User: The target is polynucleotide kinase from Alphaproteobacteria: MGKTGNGARMRPVATNAMTEIPAIFCDIDGVVNKKFAIANYDRFGEPNGNMIRILETLGRDFTIVFITGRWAMGQDKVQRHIDALLPNIKKRVFCKPHDYAGTTAEFKLATIVALEKQGYKFYMGLDDHSAVIGLMHNHGMFVAQVISD

My starting design is this 69-residue minibinder: MPSRPSRRELRRRFREILREARELAEASARGDLRASAEAYVRFVDLIRRVKNPAVARLGWRIEYRAFRR

The two are predicted to dock like this:
């Protein structure tokens, strides 16, 4: 229980400046694994071994925040997939809620902004979809587009 | 034996999950993309912390039902 003697509050505020959570945003389909031509909520494509090795290295110093357009109903399956591929890194997994009014790219950006309010500092983002890259760049994020064949 | 969450504590945590699920649904209905994501992040955090599989499953079922109107 780590409370300070002054300024402690029940609601989150900017008082978390003592410790920031260094983070990297990462997509799943098309980055961690190959994607299907048509979205497939039941299965995952072949793992991208090179990307997994890069994420293992980055995960030594960063929390890797996976944000996917896959539906939140499949959260446990997506979590297990990522845990199996990257068991030894700090990670978060966010799937898209079924009733979210925006696009997948908008969901990803809004989730990053919400996490920034909780003290996450995003050093970069990794995604294969140009709409996501554009929104993250406009947000001021260092981004890398993943192009894998 | 290490203490485990009481029934009263589990009910309190589930009520918090319900509150965030309602905020997610309300923000989504009005198209407030930022408020939706904020509520959703809090909802996910609450489920992760509950450490009770039955309560976690109920939380996800509430989110899923938001599509059913």
């Amino acid at each position: 229980m780590g409370k300070t003697g002054n300024g402690a509050r029940m609601r989150p505020v900017a008082t978390n400046a003592m410790t920031e959570i260094p983070a990297i945003f990462c997509d799943i389909d098309g980055v961690v694994n190959k994607k299907f031509a048509i979205a497939n909520y039941d299965r995952f494509g072949e793992p991208n071994g090179n990307m997994i090795r890069i994420l293992e290295t980055l995960g030594r110093d960063f929390t890797i925040v996976f944000i996917t357009g896959r539906w939140a109903m499949g959260q446990d399956k997506v979590q297990r997939h990522i845990d199996a591929l990257l068991p030894n890194i700090k990670k978060r997994v966010f799937c898209k809620p079924h009733d979210y009014a925006g696009t997948t790219a908008e969901f990803k950006l809004a989730t990053i902004v919400a996490l920034e309010k909780q003290g996450y500092k995003f050093y970069m983002g990794l995604d294969d979809h140009s709409a996501v890259i554009g929104l993250m760049h406009n947000h001021g994020m260092f981004v890398a587009q993943v192009i894998s064949d | 034996m290490p203490s485990r969450p009481s029934r009263r504590e589990l009910r309190r945590r589930f009520r918090e999950i319900l509150r965030e699920a309602r905020e997610l649904a309300e923000a989504s209905a009005r198209g407030d993309l930022r408020a939706s994501a904020e509520a959703y992040v809090r909802f996910v955090d609450l489920i992760r912390r509950v450490k009770n599989p039955a309560v976690a499953r109920l939380g996800w079922r509430i989110e899923y039902r938001a599509f059913r109107r």

How does it sit on the target?

Model: Every structure and binding outcome here is a computed prediction, not a measurement. Residues I number above 69 are the target's; the rest are the binder's.

The binder's second helix supplies most of the interface. Leu33 lies against the target loop around Tyr100, Tyr40 nestles among Ala72, Cys95, Pro97 and Phe107, and Val41 and Val44 cover Phe94. Glu38 and Asp45 form salt bridges with Lys117 and Arg92, respectively. Ser28 on the first helix meets Asp99, while the third helix rests against Met73, Gln75 and the loop from Pro97 to Asp99.

User: What does Arg34Leu/Asp45Leu/Arg48Leu do?

Model: Predicted affinity decreases sharply. Arg34 originally touches target Val113, while Asp45 and Arg48 both sit by Arg92. The mutant has no reliable pose, so its contacts are unknown. Leucine cannot keep Asp45's salt bridge, which is one plausible cost.

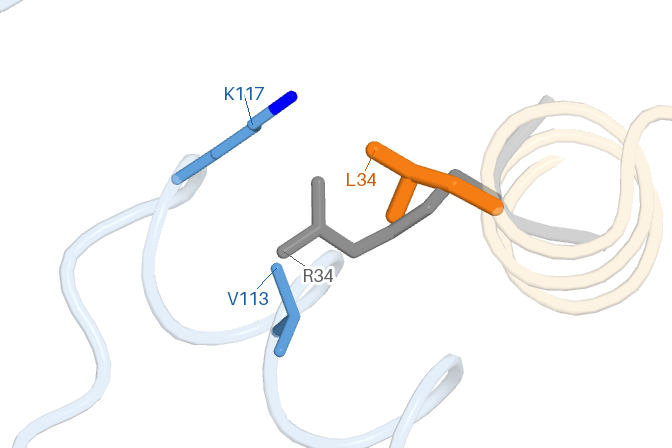
Arg34Leu overlaid on the earlier pose, with the old side chain gray, the new one orange, and target Val113 and Lys117 blue. Each close-up shows one of several predicted models, with close polar atoms joined by dashes; the description keeps to bonds found in a majority of the models.

User: And Arg34Pro/Trp60Phe?

Model: This pair is expected to hurt badly, and no dependable placement emerges. Proline may disturb the second helix beside target Val113, and phenylalanine may not reach Gln75 as Trp60 does.

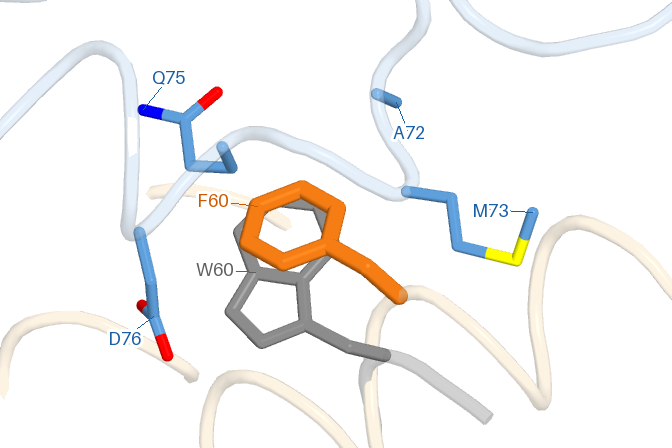
Trp60Phe with target Ala72, Met73, Gln75 and Asp76.

User: How about Val41Leu/Glu63Ile?

Model: The modelled interface deteriorates severely, leaving the pose uncertain. Isoleucine cannot reproduce Glu63's hydrogen bond to the target's His98 backbone, and leucine may fit Phe94 and Ala114 differently from valine.

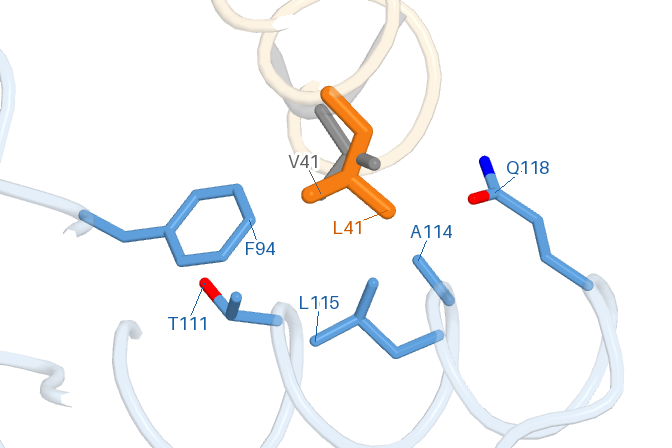
Val41Leu with target Phe94, Thr111, Ala114 and Leu115.

User: What happens with Glu38Ile/Tyr40Val/Phe67Leu?

Model: It is predicted to diminish binding greatly, with no trustworthy pose. The changes remove the charge that pairs with target Lys117, the tyrosine that hydrogen-bonds to Cys95's backbone, and the ring against Pro97, His98 and Asp99. Any of these could matter.

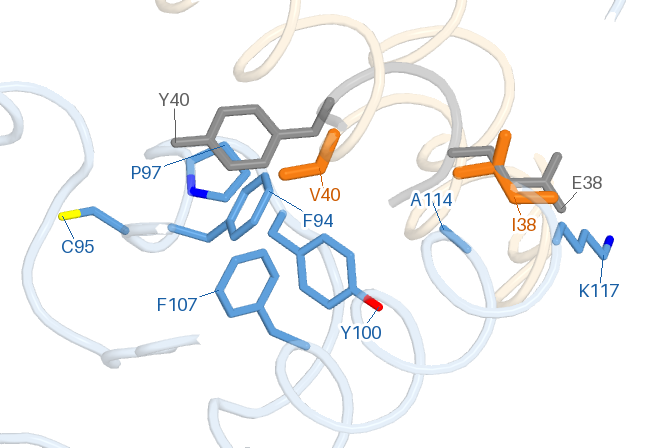
Tyr40Val and Glu38Ile overlaid on the earlier pose, with target Cys95, Pro97, Phe107 and Lys117.

User: And Leu33Tyr/Phe67Trp?

Model: Predicted affinity decreases steeply, and the binder cannot be placed with confidence. Leu33 fits against target Tyr100, Ala101, Gly102 and Glu106, while Phe67 meets the same loop around Pro97. Larger rings might crowd it, but their effects cannot be separated here.

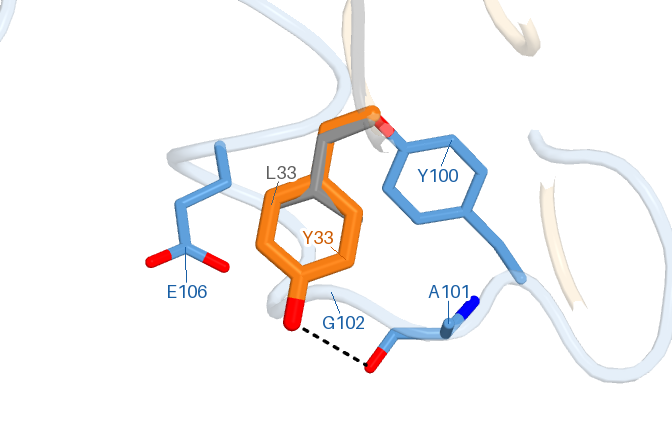
Leu33Tyr with target Tyr100, Ala101, Gly102 and Glu106.

User: What about Glu38Ala/Tyr40Leu/Tyr64Asp?

Model: These changes are expected to hurt greatly. With the pose unresolved, I can only suspect the loss of Glu38's salt bridge, Tyr40's ring and hydrogen bond, or Tyr64's packing against target Met73 and His98.

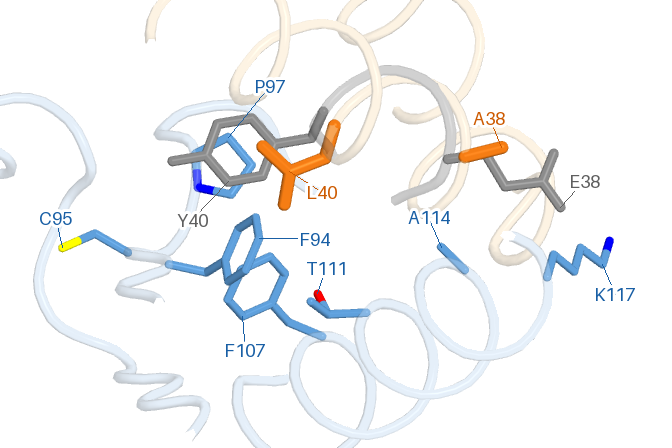
Tyr40Leu and Glu38Ala overlaid on the earlier pose, with target Cys95, Phe107, Ala114 and Lys117.

User: How does Leu33Phe/Glu63Asp/Tyr64Lys fare?

Model: The modelled interface deteriorates drastically, without a credible arrangement. Phenylalanine may crowd the target's Tyr100 loop, aspartate may fall short of the His98 backbone, and lysine offers Met73 no aromatic face.

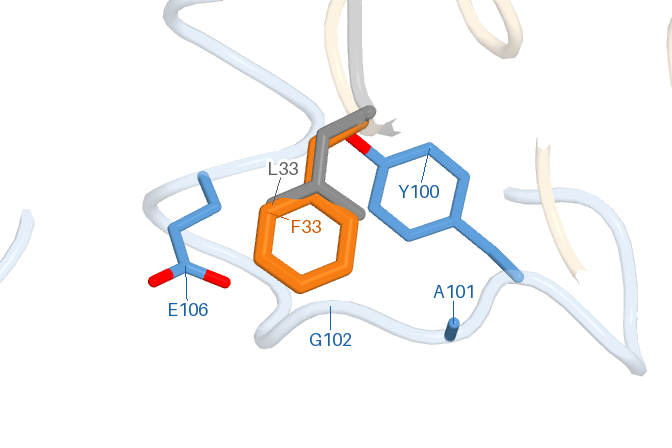
Leu33Phe with target Tyr100, Ala101, Gly102 and Glu106.

User: And Leu33Ile/Phe67Met?

Model: Predicted affinity is essentially unchanged. Ile33 keeps the backbone hydrogen bond to target Tyr100 and most of the packing, though not Gly102. Met67 holds Pro97 and His98 but loses Asp99. Tyr40 also slips off Ala72, and Glu63 off Pro97. These losses appear tolerable, but the starting sequence remains the working design.

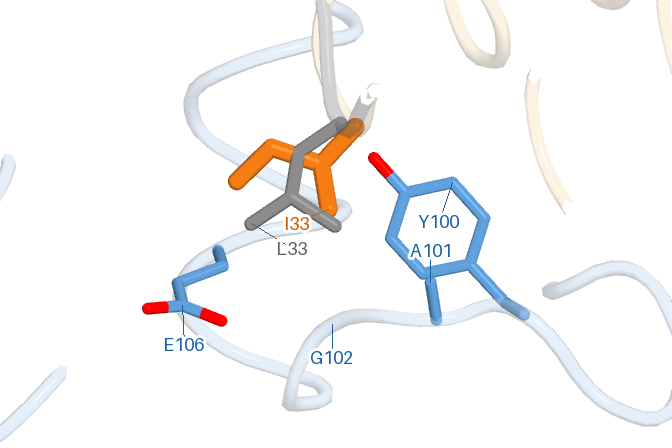
Leu33Ile with target Tyr100, Ala101, Gly102 and Glu106.

User: What does Arg34Leu/Arg48Glu do?

Model: It is predicted to boost binding and becomes the working design. Arg48 puts a positive charge beside target Arg92, whereas Glu48 forms a salt bridge with it. Leu34 keeps the Val113 contact, Asp45 gains a hydrogen bond to Gln118, and Tyr40 loses Ala72. Turning repulsion into attraction is the likeliest explanation, although neither change is tested alone.

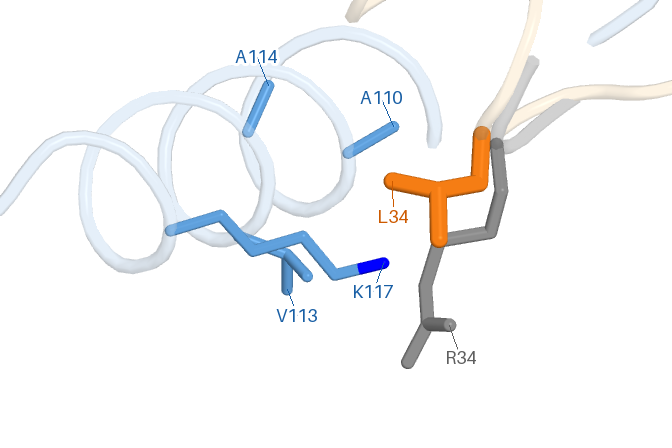
Arg34Leu with target Ala110, Val113, Ala114 and Lys117.

User: How about Val44Arg/Glu48Thr/Phe67Tyr?

Model: The modelled interface deteriorates sharply. Arg44 retains target Phe94 and reaches Gln75, but Trp60 loses its own Gln75 contact. Thr48 gives up the Arg92 salt bridge, and Tyr67 has no lasting hold on the target. Together, the losses probably outweigh the new contact.

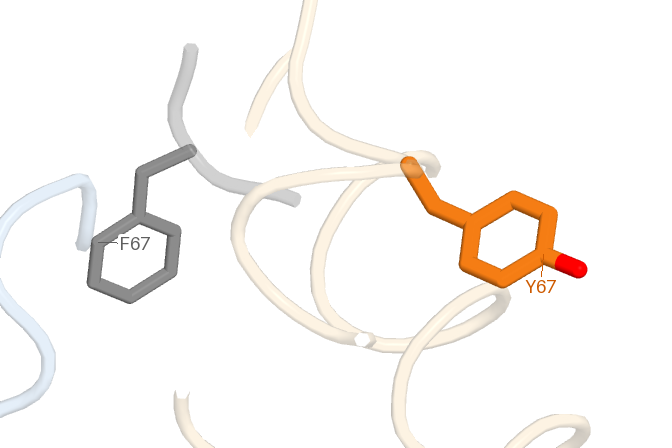
Phe67Tyr, with the previous binder overlaid on the new pose.

User: And Leu33Phe/Glu38Pro/Arg49Lys?

Model: This mutant is expected to hurt severely, and its placement is unclear. Proline removes the salt bridge to target Lys117 and may distort the second helix, while phenylalanine adds bulk beside Tyr100. Arg49 has no stable target contact to lose.

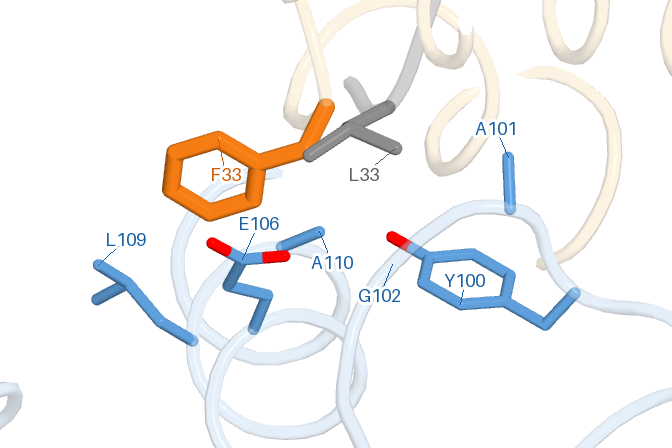
Leu33Phe with target Tyr100, Glu106, Leu109 and Ala110.

User: What happens with Val44Tyr/Arg49Phe/Phe67Ile?

Model: Predicted affinity decreases greatly, and no convincing pose emerges. Tyrosine may fit poorly where Val44 meets target Phe94, and isoleucine may cover the Pro97 loop less well than Phe67. Position 49 has no persistent contact beforehand.

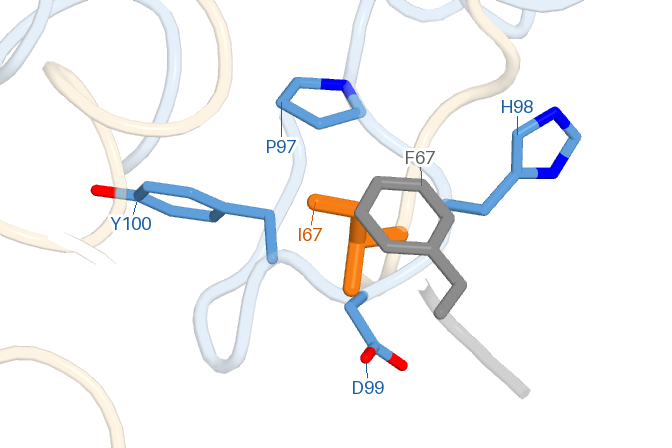
Phe67Ile overlaid on the earlier pose, with target Pro97, His98, Asp99 and Tyr100.

User: What about Val44His/Leu58Arg/Glu63Leu?

Model: The modelled interface improves, so all three changes join the working design. His44 lies against target Phe94 as valine does, and position 58 makes no steady contact either way. Glu63 by now only grazes Ala72, Pro97 and His98; Leu63 just brushes Ala72. Ser28 trades its Asp99 packing for a hydrogen bond to Ala101's backbone, and Ser36 loosens from Tyr100. These contacts do not clearly explain the gain.

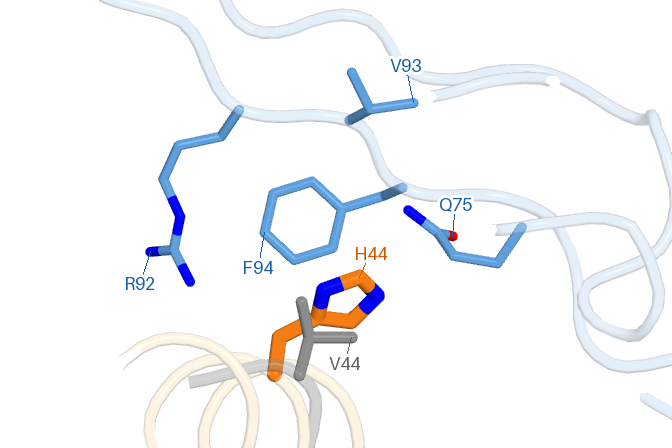
Val44His with target Gln75, Arg92, Val93 and Phe94.

User: And Ser36Phe/Tyr40Phe/Trp60Gln?

Model: The combination is predicted to diminish binding drastically, leaving no reliable pose. Phe40 lacks the hydroxyl for bonding to the target's Cys95 backbone, Phe36 may crowd Tyr100, and Gln60 removes the broad ring against Gln75.

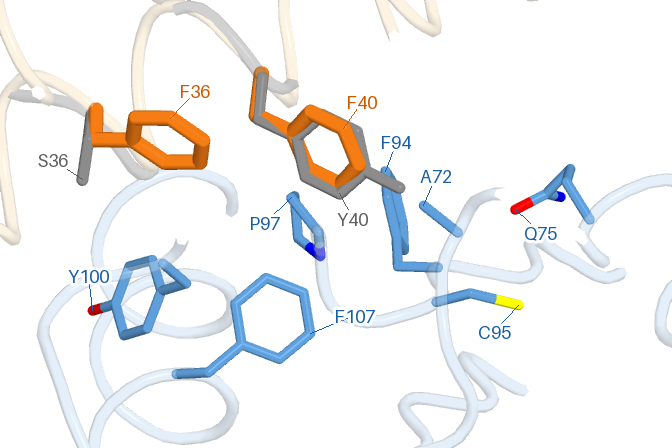
Tyr40Phe and Ser36Phe with target Cys95, Pro97, Tyr100 and Phe107.

User: How does Glu38Gln/Val41Ile/Phe67Trp fare?

Model: Predicted affinity increases, making this the working design. Gln38 keeps target Ala114 but gives up the Lys117 salt bridge. Ile41 adds Thr111 to valine's contacts with Phe94, Ala114 and Leu115. Where Phe67 meets Pro97 and Asp99, Trp67 also reaches Ala72, Met73 and His98 and hydrogen-bonds to Asp99. Ser28 returns from Ala101 to Asp99, and Ser36 regains Tyr100.

Fuller packing probably drives the gain. It also suggests that the earlier Leu33Tyr/Phe67Trp mutant suffers from Tyr33 or from its different surrounding sequence.

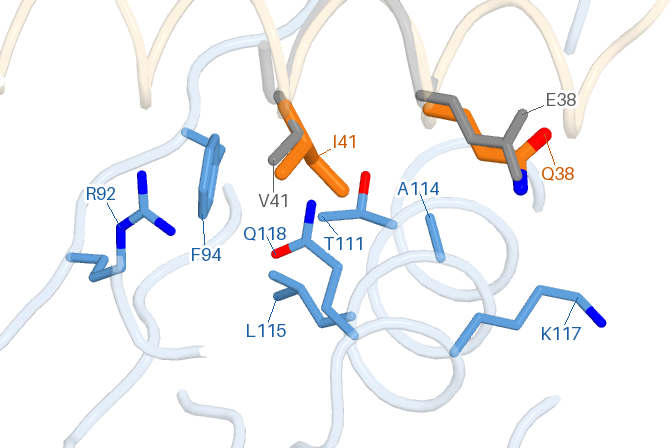
Val41Ile and Glu38Gln with target Phe94, Thr111, Ala114, Leu115 and Lys117.

User: What does Ser28Lys/Glu48Asp do?

Model: The modelled interface deteriorates greatly. Lys28 stays against target Asp99 and adds a salt bridge, and Asp48 still pairs with Arg92. However, Trp67 loses its Met73 packing and its hydrogen bond to Asp99. Lysine may compete with tryptophan for that aspartate, so an added salt bridge need not be a net gain.

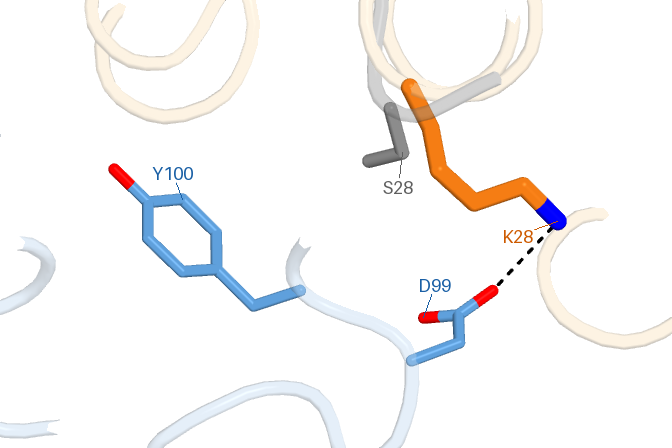
Ser28Lys with target Asp99 and Tyr100.

User: And Ser36Met/Gln38Trp/Trp67Asn?

Model: These changes are expected to hurt badly, and the pose becomes uncertain. Asparagine is probably too small to span the target's Met73 and Pro97 loops as Trp67 does. Met36 and Trp38 might also crowd Tyr100 and Ala114, respectively.

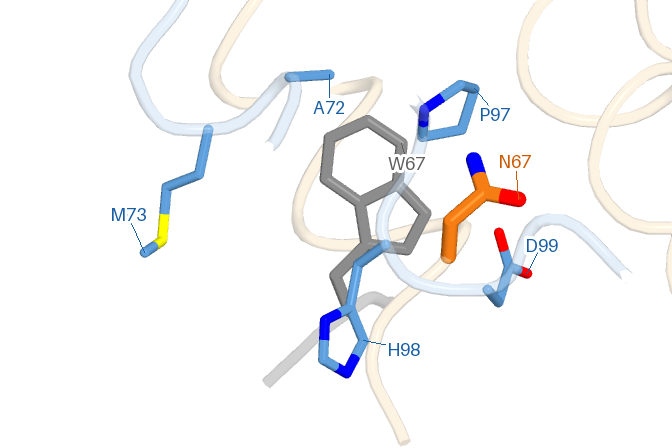
Trp67Asn with target Ala72, Met73, Pro97, His98 and Asp99.

User: Which design is best overall?

Model: The working design carrying Arg34Leu/Glu38Gln/Val41Ile/Val44His/Arg48Glu/Leu58Arg/Glu63Leu/Phe67Trp is best, with a confidently modelled interface and far better predicted binding than the start.

Its sequence is: MPSRPSRRELRRRFREILREARELAEASARGDLLASAQAYIRFHDLIERVKNPAVARRGWRILYRAWRR

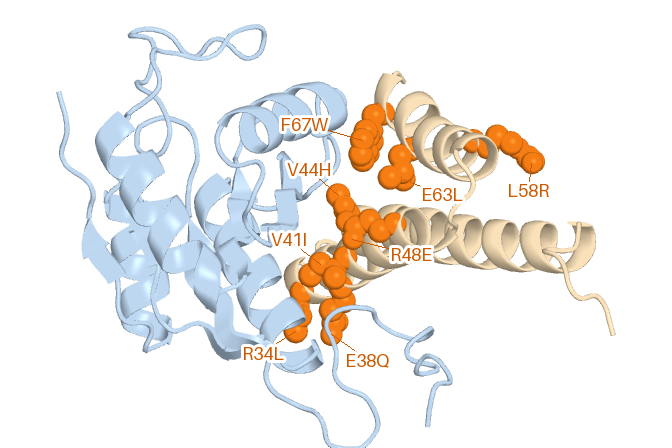
The final complex, with the target pale blue, the binder pale orange, and side chains that differ from the start as orange spheres.

User: What does this target want from a binder?

Model: The predictions favor a helix with a snug, largely hydrophobic face. Tyr40 packs among target Phe94, Pro97 and Phe107 while bonding to Cys95's backbone. Beside it, branched Ile41 fills the space by Thr111 and Leu115, His44 covers Phe94, and small Ala37 meets Ala110. Leucine or isoleucine suits position 33 at the Tyr100 loop, and leucine suits 34 beside Val113.

Around that core, they favor acidic Asp45 and Glu48 facing target Arg92, and aromatic side chains at 60, 64 and 67, with Trp67 both packing broadly and bonding to Asp99. The Lys117 salt bridge appears dispensable.

They disfavor replacing Tyr40, proline in the second helix, aromatic rings at 33, bulk at 36, and lysine at 28. Each warning comes from mutants with several changes, so each remains an inference.